The target is the carboxypeptidase regulatory-like domain-containing protein from an Actinomycetes bacterium; the sequence shown may be one domain of it.

Target sequence: MTKLVGRVTVHGGEKVAETAVVELHNSVGDVVDQVQVDADGRYTYHLAPGSWSLNIWDAHGHRGKAEVELAEGDEKSCDIDLKEPEGGH

Starting binder, a nanobody numbered sequentially along the chain: QVQLVESGGGLVQAGGSLRLSCAASGRTSSISLMGWFRQAPGKEREFVAAIYRLVDITYYADSVKGRFTISRDNAKNTVYLQMNSLKPEDTAVYYCAAMTSAGYYGNSDDYDYWGQGTQVTVSS

Here is the predicted structure of the unmutated complex.
């Protein structure tokens, strides 16, 4: 079992992303969990070892992504700063 | 691939209630969020309500807040829209939509899958 923690911010780390939802994807792309960050912008997941992806967005349209690899017994920190969406093509 | 089928639309008098359902099938494990949009004749499609699949967070358009309630039954892969205190201006085709990529709940372009729509008509 592993532990993944982190903090979600906006504006280059200047503000916490208090409305953010951190979405957990497994290696085959299933959405396996979703959690809203706490008042300090923090989230926690307890995970099996393996490859995991995070998609994060807030109620204002800011977005972020991360990929993490977790080995047996790992505790990792993954802080994410959300950005404005890029324009479409 | 995800398929969405709406049901529950119809004709109702002002002040009345309807409950819409949206049943999802296919690769429903890829769904992040489901929502309802509506489109009246001559108007652009507008956001109504959304709910995350795995966390109890909902969003509502200001025009329906307090009158409409979105809910889900994950065992049935179904989302509901309970519409109370209906007004003639609620008359529209209501569409169910699903988001499978990170996006903004209020932007219809961020939803990847759409149902056929169900007509709701509110008479005075």

Every structure here is computed, and every change in binding comes from a model scoring those predicted interfaces, not from a measurement.

## S29G/R53H

What happens when Ser29 in CDR1 becomes glycine and Arg53 in CDR2 becomes histidine?

Result: The mutant is predicted to bind worse than the starting design, which remains the running best. Ser29 hydrogen-bonds to the target's Asp30, and glycine, with no side chain, gives that up while keeping the backbone pairing with the target's Val31. Arg53 loses its side-chain hydrogen bond to the backbone of Val31, though its own backbone still bonds to the target's Gln34. The lost polar contacts probably matter, but the two mutations can't be separated.

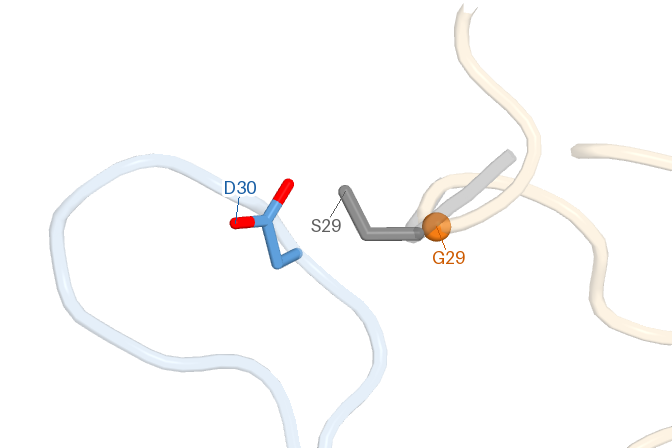
Close-up of S29G beside the target's Asp30, with the old side chain in gray, the new one in orange and the target in blue. Throughout, dashed lines are the polar contacts of just the one model drawn; a bond that most other predictions lack is treated as absent in the text.

## Y52P/A102G

Can Tyr52 in CDR2 be swapped for proline while Ala102 in CDR3 becomes glycine?

Result: This mutant is predicted to stabilize the complex, and both mutations are carried forward. Tyr52 covers the target's Val21, Gln34 and Trp57 and hydrogen-bonds to Trp57; Pro52 keeps only the packing against Trp57. Gly102 loses Ala102's packing on Asn55 and Trp57 and its backbone bond to Arg63. In exchange, the binder's Leu33 and Tyr59 now engage Trp57. Perhaps the smaller residues leave room for these neighbors.

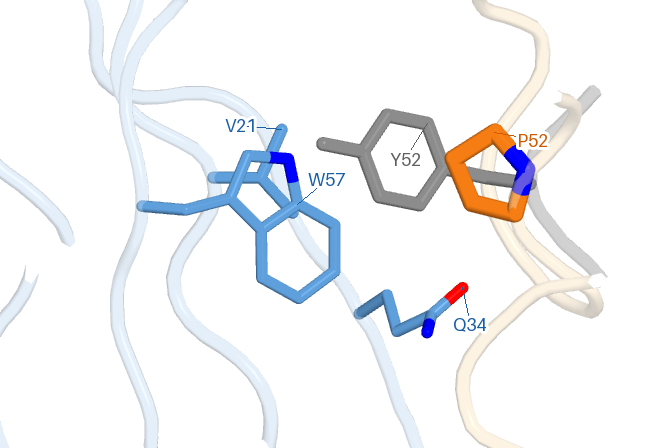
Close-up of Y52P with the target's Val21, Gln34 and Trp57.

## S30K/I31V

Within CDR1, what do a lysine at Ser30 and a valine at Ile31 do?

Result: Predicted binding stays about the same, so the running best is kept. Ser30 touches the target only lightly, whereas Lys30 hydrogen-bonds to the backbone of the target's Val28. Arg27 of the binder, however, loses its own bond to that backbone and its salt bridge with the target's Asp30. Residue 31 makes slight contact either way. One positive side chain may simply be standing in for another.

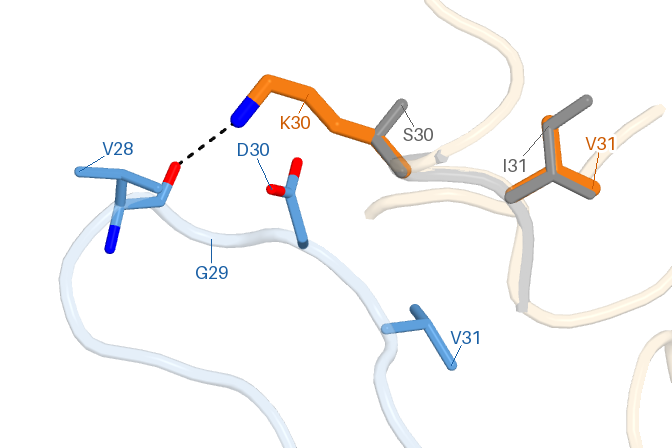
Close-up of S30K and I31V with the target's Val28, Gly29, Asp30 and Val31.

## V55S/S101A/Y104K

How does the complex respond to serine at Val55 in CDR2, combined with alanine at Ser101 and lysine at Tyr104 in CDR3?

Result: No real change in binding is predicted, and none of the three mutations is kept. Ser55 still sits against the target's Gln34 but loses its backbone bond there. Ala101 drops a backbone bond to the target's Lys65. Lys104 stays on Gly61 and leaves His60. Elsewhere, contacts to the target's Gln36 and Trp57 disappear while Tyr59 gains Ala59. The contacts alone don't explain why this balances out.

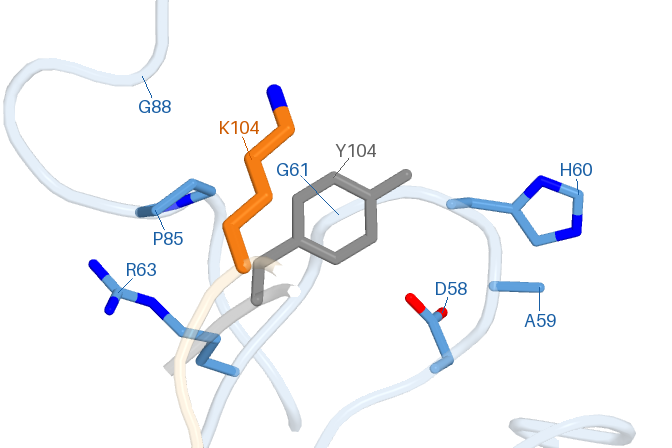
Close-up of Y104K with the target's Asp58, Ala59, His60, Gly61, Arg63, Pro85 and Gly88.

## I57P/Y59Q

What if two CDR2 residues change, Ile57 to proline and Tyr59 to glutamine?

Result: The mutant is predicted to destabilize the complex, and the running best stands. Pro57 still rests on the target's Gln36, as Ile57 does. Gln59 exchanges Tyr59's hydrogen bond to Trp57 for packing on Ala59. Nearby, Pro52 comes away from Trp57, and Leu54 from Val31 and Val32. Losing an aromatic side chain beside Trp57 is a possible cause, though new contacts from CDR3 blur the picture.

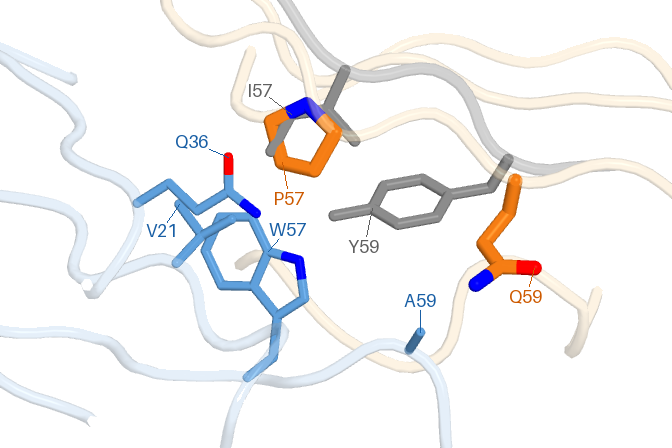
Close-up of I57P and Y59Q with the target's Val21, Gln36, Trp57 and Ala59.

## S29W/N107I

Does a large tryptophan suit position 29 in CDR1, alongside isoleucine for Asn107 in CDR3?

Result: Binding is predicted to be about level with the running best, which does not change. Trp29 retains the hydrogen bond to the target's Asp30 and the backbone pairing with Val31, and adds packing on Asp30. Ile107 moves from light contact with Arg63 to packing on Pro85. Against this, Arg27 loses its bond to the backbone of Val28, and Leu54 its hold on Val32. Those losses may offset the added bulk.

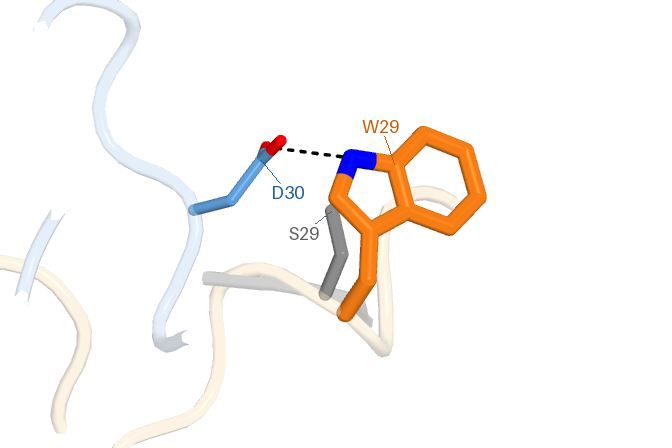
Close-up of S29W with the target's Asp30.

## R53S/D110R

What follows when Arg53 in CDR2 is cut back to serine and Asp110 in CDR3 is turned into arginine?

Result: The mutant is predicted to bind far worse, and it is set aside. Arg53 bonds to the target's Val31 and Gln34, and Asp110 forms a salt bridge with Arg63. Neither replacement holds a stable contact, and the whole binder shifts in the computed structure. Placing a positive charge where a negative one faced Arg63 likely causes repulsion, but losing Arg53 may contribute too.

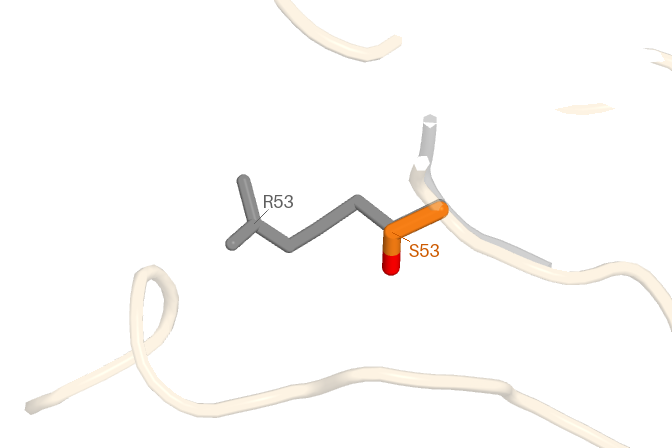
Close-up of R53S, with the old binder laid onto the new pose and no target residue close enough to draw.

## P52Q/S101H

Would glutamine serve at Pro52 in CDR2, with histidine at Ser101 in CDR3?

Result: It is predicted to bind worse, leaving the running best in place. Pro52 lies against the target's Trp57; Gln52 turns instead to Val21 and a hydrogen bond with Gln34. The backbone bond at position 101 moves from Lys65 to Asn55. Leu33, Tyr59 and Tyr105 all lose contacts with Trp57, only partly replaced by Ser32 and Gly103. A polar side chain is probably a poorer partner for aromatic Trp57.

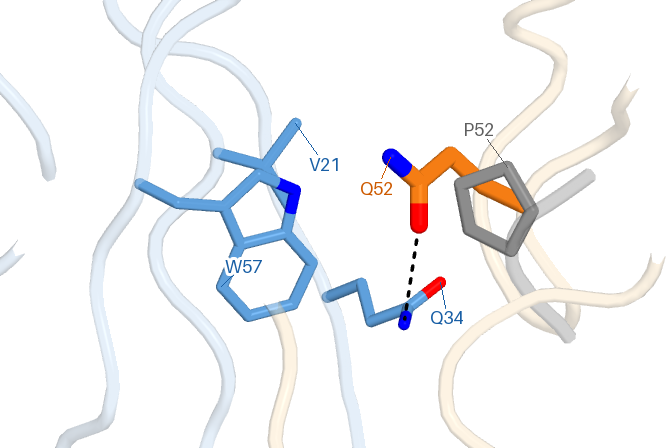
Close-up of P52Q with the target's Val21, Gln34 and Trp57.

## R53S/V55Q

What if Arg53 becomes serine again, this time with glutamine at Val55, also in CDR2?

Result: Worse binding is predicted, and neither mutation is adopted. Ser53 keeps the backbone bond to the target's Gln34 but not Arg53's side-chain bond to the backbone of Val31. Gln55 preserves Val55's contacts and adds a side-chain bond to the backbone of Gln34. That gain does not make up the difference, perhaps because serine is too small to replace arginine.

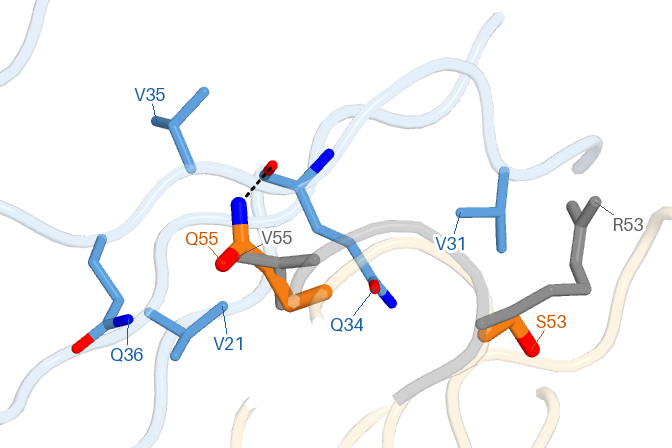
Close-up of V55Q and R53S with the target's Val21, Val31, Gln34, Val35 and Gln36.

## L54Q/G103A

How does a polar glutamine fare at Leu54 in CDR2, with alanine at Gly103 in CDR3?

Result: The complex is predicted to be destabilized, so the running best holds. Leu54 covers the target's Val31, Val32, Asp33 and Gln34; Gln54 lets go of both valines. Ala103 gains packing on Arg63, but Arg53 loses its bond to the backbone of Val31, and Leu33 leaves Trp57. Glutamine's polarity is a likely mismatch for the valines.

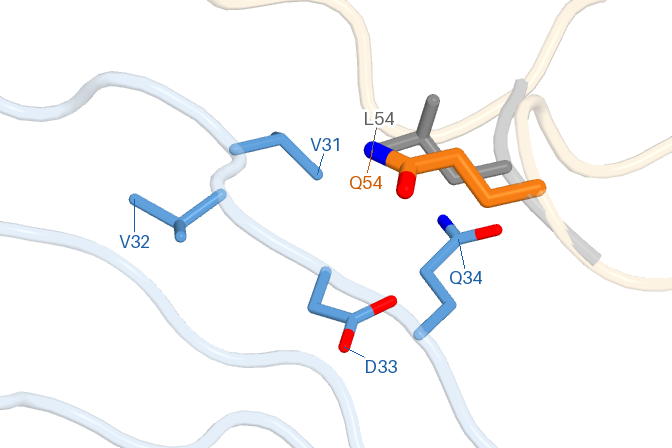
Close-up of L54Q with the target's Val31, Val32, Asp33 and Gln34.

## S30G/L54I

And if Leu54 becomes isoleucine instead, with glycine at Ser30 in CDR1?

Result: Predicted binding is essentially unchanged, and the running best carries on without these mutations. Ile54 also gives up Val31 and Val32 on the target, yet it keeps Asp33, Gln34 and the backbone bond to Gln34. Gly30 makes the same light contacts as Ser30. Isoleucine is as nonpolar as leucine, which may be why it is tolerated.

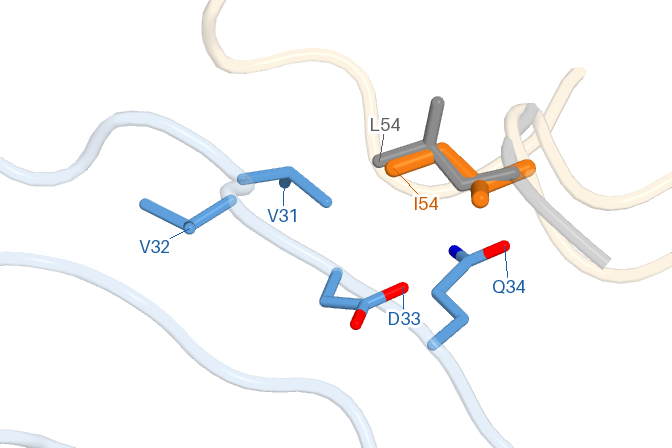
Close-up of L54I with the target's Val31, Val32, Asp33 and Gln34.

## V55I/Y104S

Is there anything to gain from a larger isoleucine at Val55 in CDR2, paired with serine at Tyr104 in CDR3?

Result: The mutant is predicted to bind about as well as the running best and does not replace it. Ile55 keeps Val55's contacts with the target's Gln34 and extends onto Val35 and Gln36. Ser104 stays on Gly61 but loses His60. The extra nonpolar surface at one position may be paying for the smaller side chain at the other.

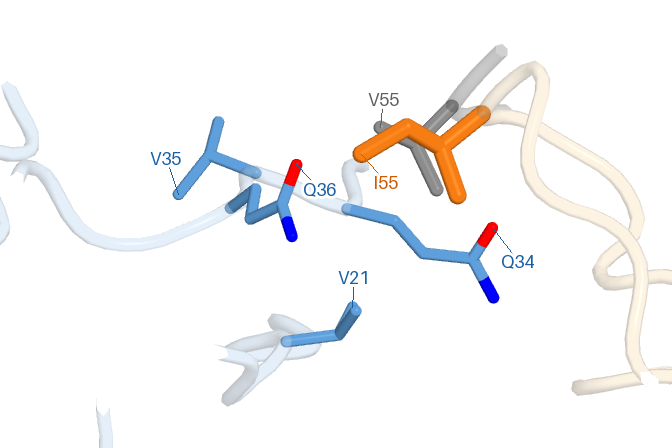
Close-up of V55I with the target's Val21, Gln34, Val35 and Gln36.

## R27T/G103E

Can a charge be removed at Arg27 in CDR1 and another introduced at Gly103 in CDR3?

Result: The prediction is roughly no change, and the running best stays. Arg27 holds the target's Asp30 by a salt bridge and bonds to the backbone of Val28; Thr27 keeps neither. Glu103 builds a new salt bridge with the target's Arg63, where Gly103 has only light contact. One charge pair may be compensating for the other.

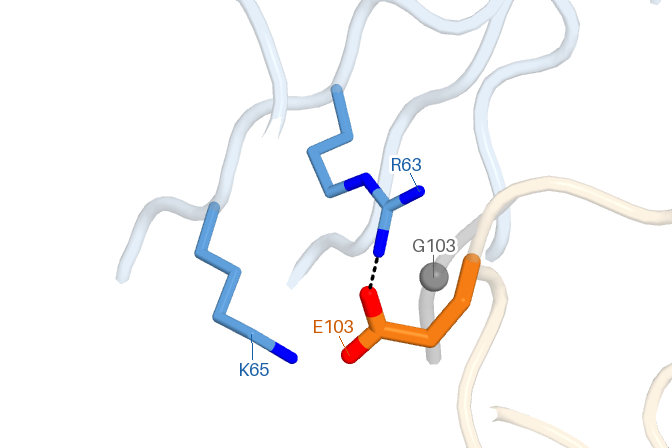
Close-up of G103E with the target's Arg63 and Lys65.

## S29N/S101A/Y104K

S101A and Y104K return, now with asparagine at Ser29 in CDR1 rather than a change at Val55. What does this combination do?

Result: It is predicted to bind better, and all three mutations join the running best. Asn29 trades Ser29's hydrogen bond to the target's Asp30 for packing on it, and keeps the backbone pairing with Val31. Ala101 loses the backbone bond to Lys65, while Lys104 moves from His60 and Gly61 to Pro85. Gly102 gains backbone bonds to Glu23 and Asn55. With V55S, the same CDR3 pair changed little, so Asn29 may help, or V55S may have hidden a benefit.

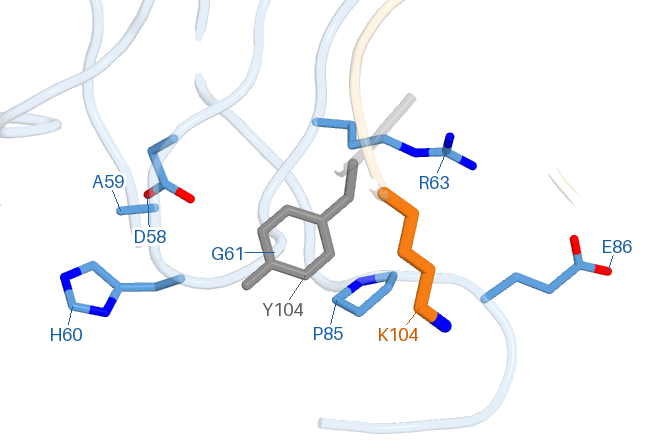
Close-up of Y104K with the target's Asp58, Ala59, His60, Gly61, Arg63, Pro85 and Glu86.

## P52V/D110N

What do valine at Pro52 in CDR2 and asparagine at Asp110 in CDR3 bring?

Result: The mutant is predicted to stabilize the complex further, and both mutations are carried forward. Val52 keeps the contact with the target's Trp57 and adds Gln34. Asp110 by now only grazes Arg63, while Asn110 packs on and hydrogen-bonds to His89. Asn107 also reaches the backbone of Gly88, and Leu33 returns to Trp57. A compact nonpolar residue plausibly suits Trp57, but the credit cannot be divided.

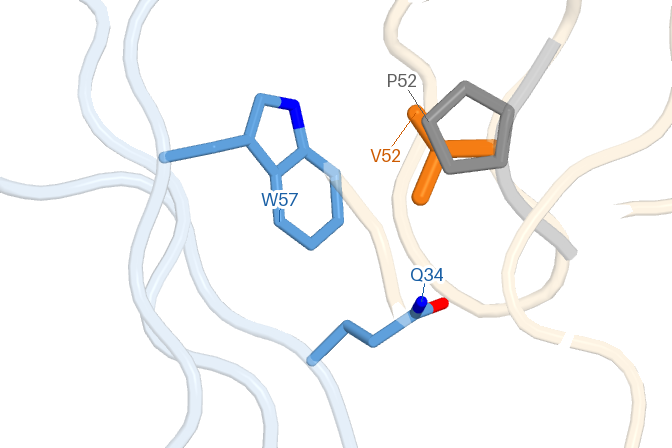
Close-up of P52V with the target's Gln34 and Trp57.

## R53T/A101F

Does a big aromatic ring at Ala101 in CDR3 work, with threonine at Arg53 in CDR2?

Result: Far worse binding is predicted, and the running best survives. Phe101 covers the target's Asn55, Trp57, Arg63 and Lys65, where Ala101 makes only light contacts. Meanwhile Leu33 loses Trp57, and Ser32 and Val52 lose Gln34. Thr53 drops Arg53's side-chain bond to the backbone of Val31. Phenylalanine's bulk may displace its neighbors, though the loss of arginine could also weigh in.

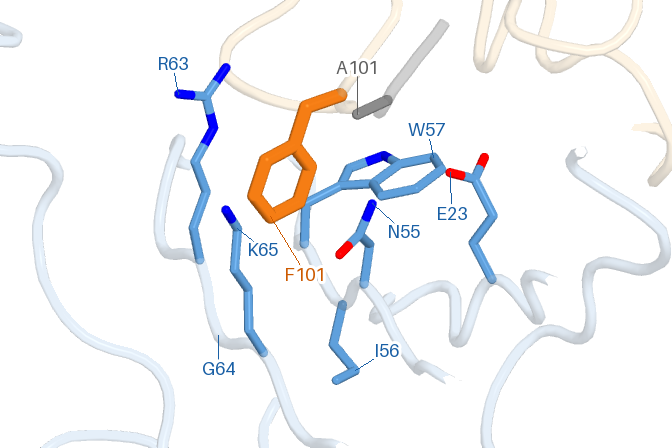
Close-up of A101F with the target's Glu23, Asn55, Ile56, Trp57, Arg63, Gly64 and Lys65.

## R27K/L54I/G102P

What happens with lysine at Arg27 in CDR1, isoleucine at Leu54 in CDR2 and proline at Gly102 in CDR3?

Result: This mutant is predicted to bind far worse, and none of it is kept. Lys27 loses Arg27's contacts with the target's Val28 and Asp30. Ile54 releases Val31. Pro102 packs on Trp57 but keeps only the backbone bond to Arg63, losing those to Glu23 and Asn55. L54I and the loss of Arg27's contacts each appeared earlier in mutants with little predicted change, so G102P is the leading suspect, not a proven cause.

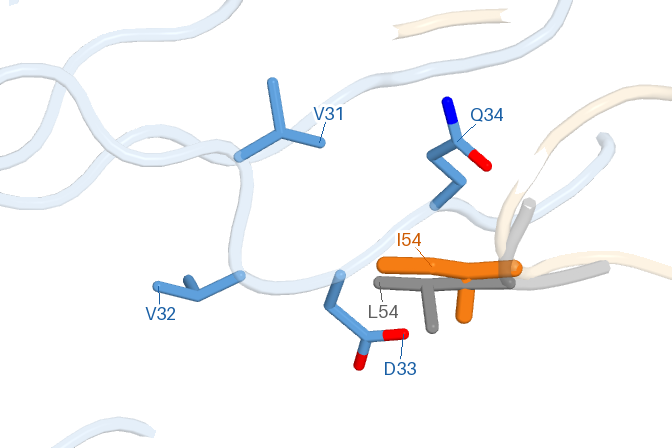
Close-up of L54I with the target's Val31, Val32, Asp33 and Gln34.

## The final design

The best design is the one reached with P52V/D110N, predicted to bind far better than the start.

Final binder sequence: QVQLVESGGGLVQAGGSLRLSCAASGRTNSISLMGWFRQAPGKEREFVAAIVRLVDITYYADSVKGRFTISRDNAKNTVYLQMNSLKPEDTAVYYCAAMTAGGKYGNSDNYDYWGQGTQVTVSS

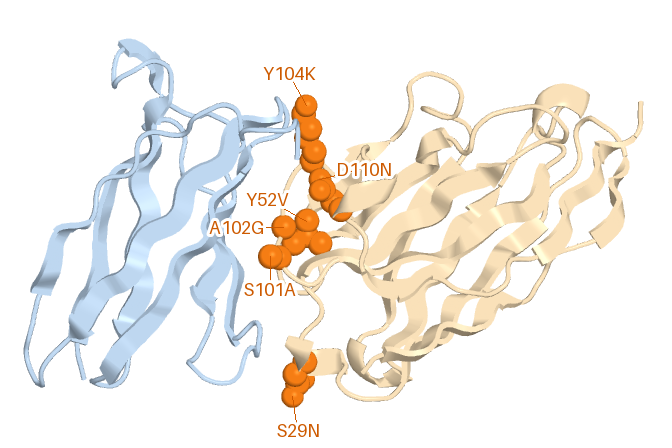
The whole final complex, with the target in pale blue, the binder in pale orange and the side chains that differ from the start as orange spheres.

## What this target wants from a binder

The predictions favor a CDR2 that lies along the target's Val31 to Gln34 strand and reaches Trp57. Position 54 should stay nonpolar: isoleucine is tolerated, while glutamine came with worse binding. Position 52 favors something compact and nonpolar against Trp57, with valine in the best design. Arg53 is worth keeping, since every mutant that replaced it was predicted to bind worse, though always alongside another mutation. Tyr59 looks useful beside Trp57, on thinner evidence. Position 55 is more forgiving.

In CDR1, Arg27 pairs well with Asp30, but its loss can apparently be offset. Asparagine at 29 is part of the best design, and glycine there is best avoided.

In CDR3, the predictions favor small residues at 101 and glycine at 102, whose backbone bonds to Glu23, Asn55 and Arg63. Lysine at 104 and asparagine at 110 fit the best design, the latter meeting His89. Avoid a positive charge at 110 near Arg63, and be wary of bulk at 101 or proline at 102. These warnings come from combined mutations, so each deserves a test of its own.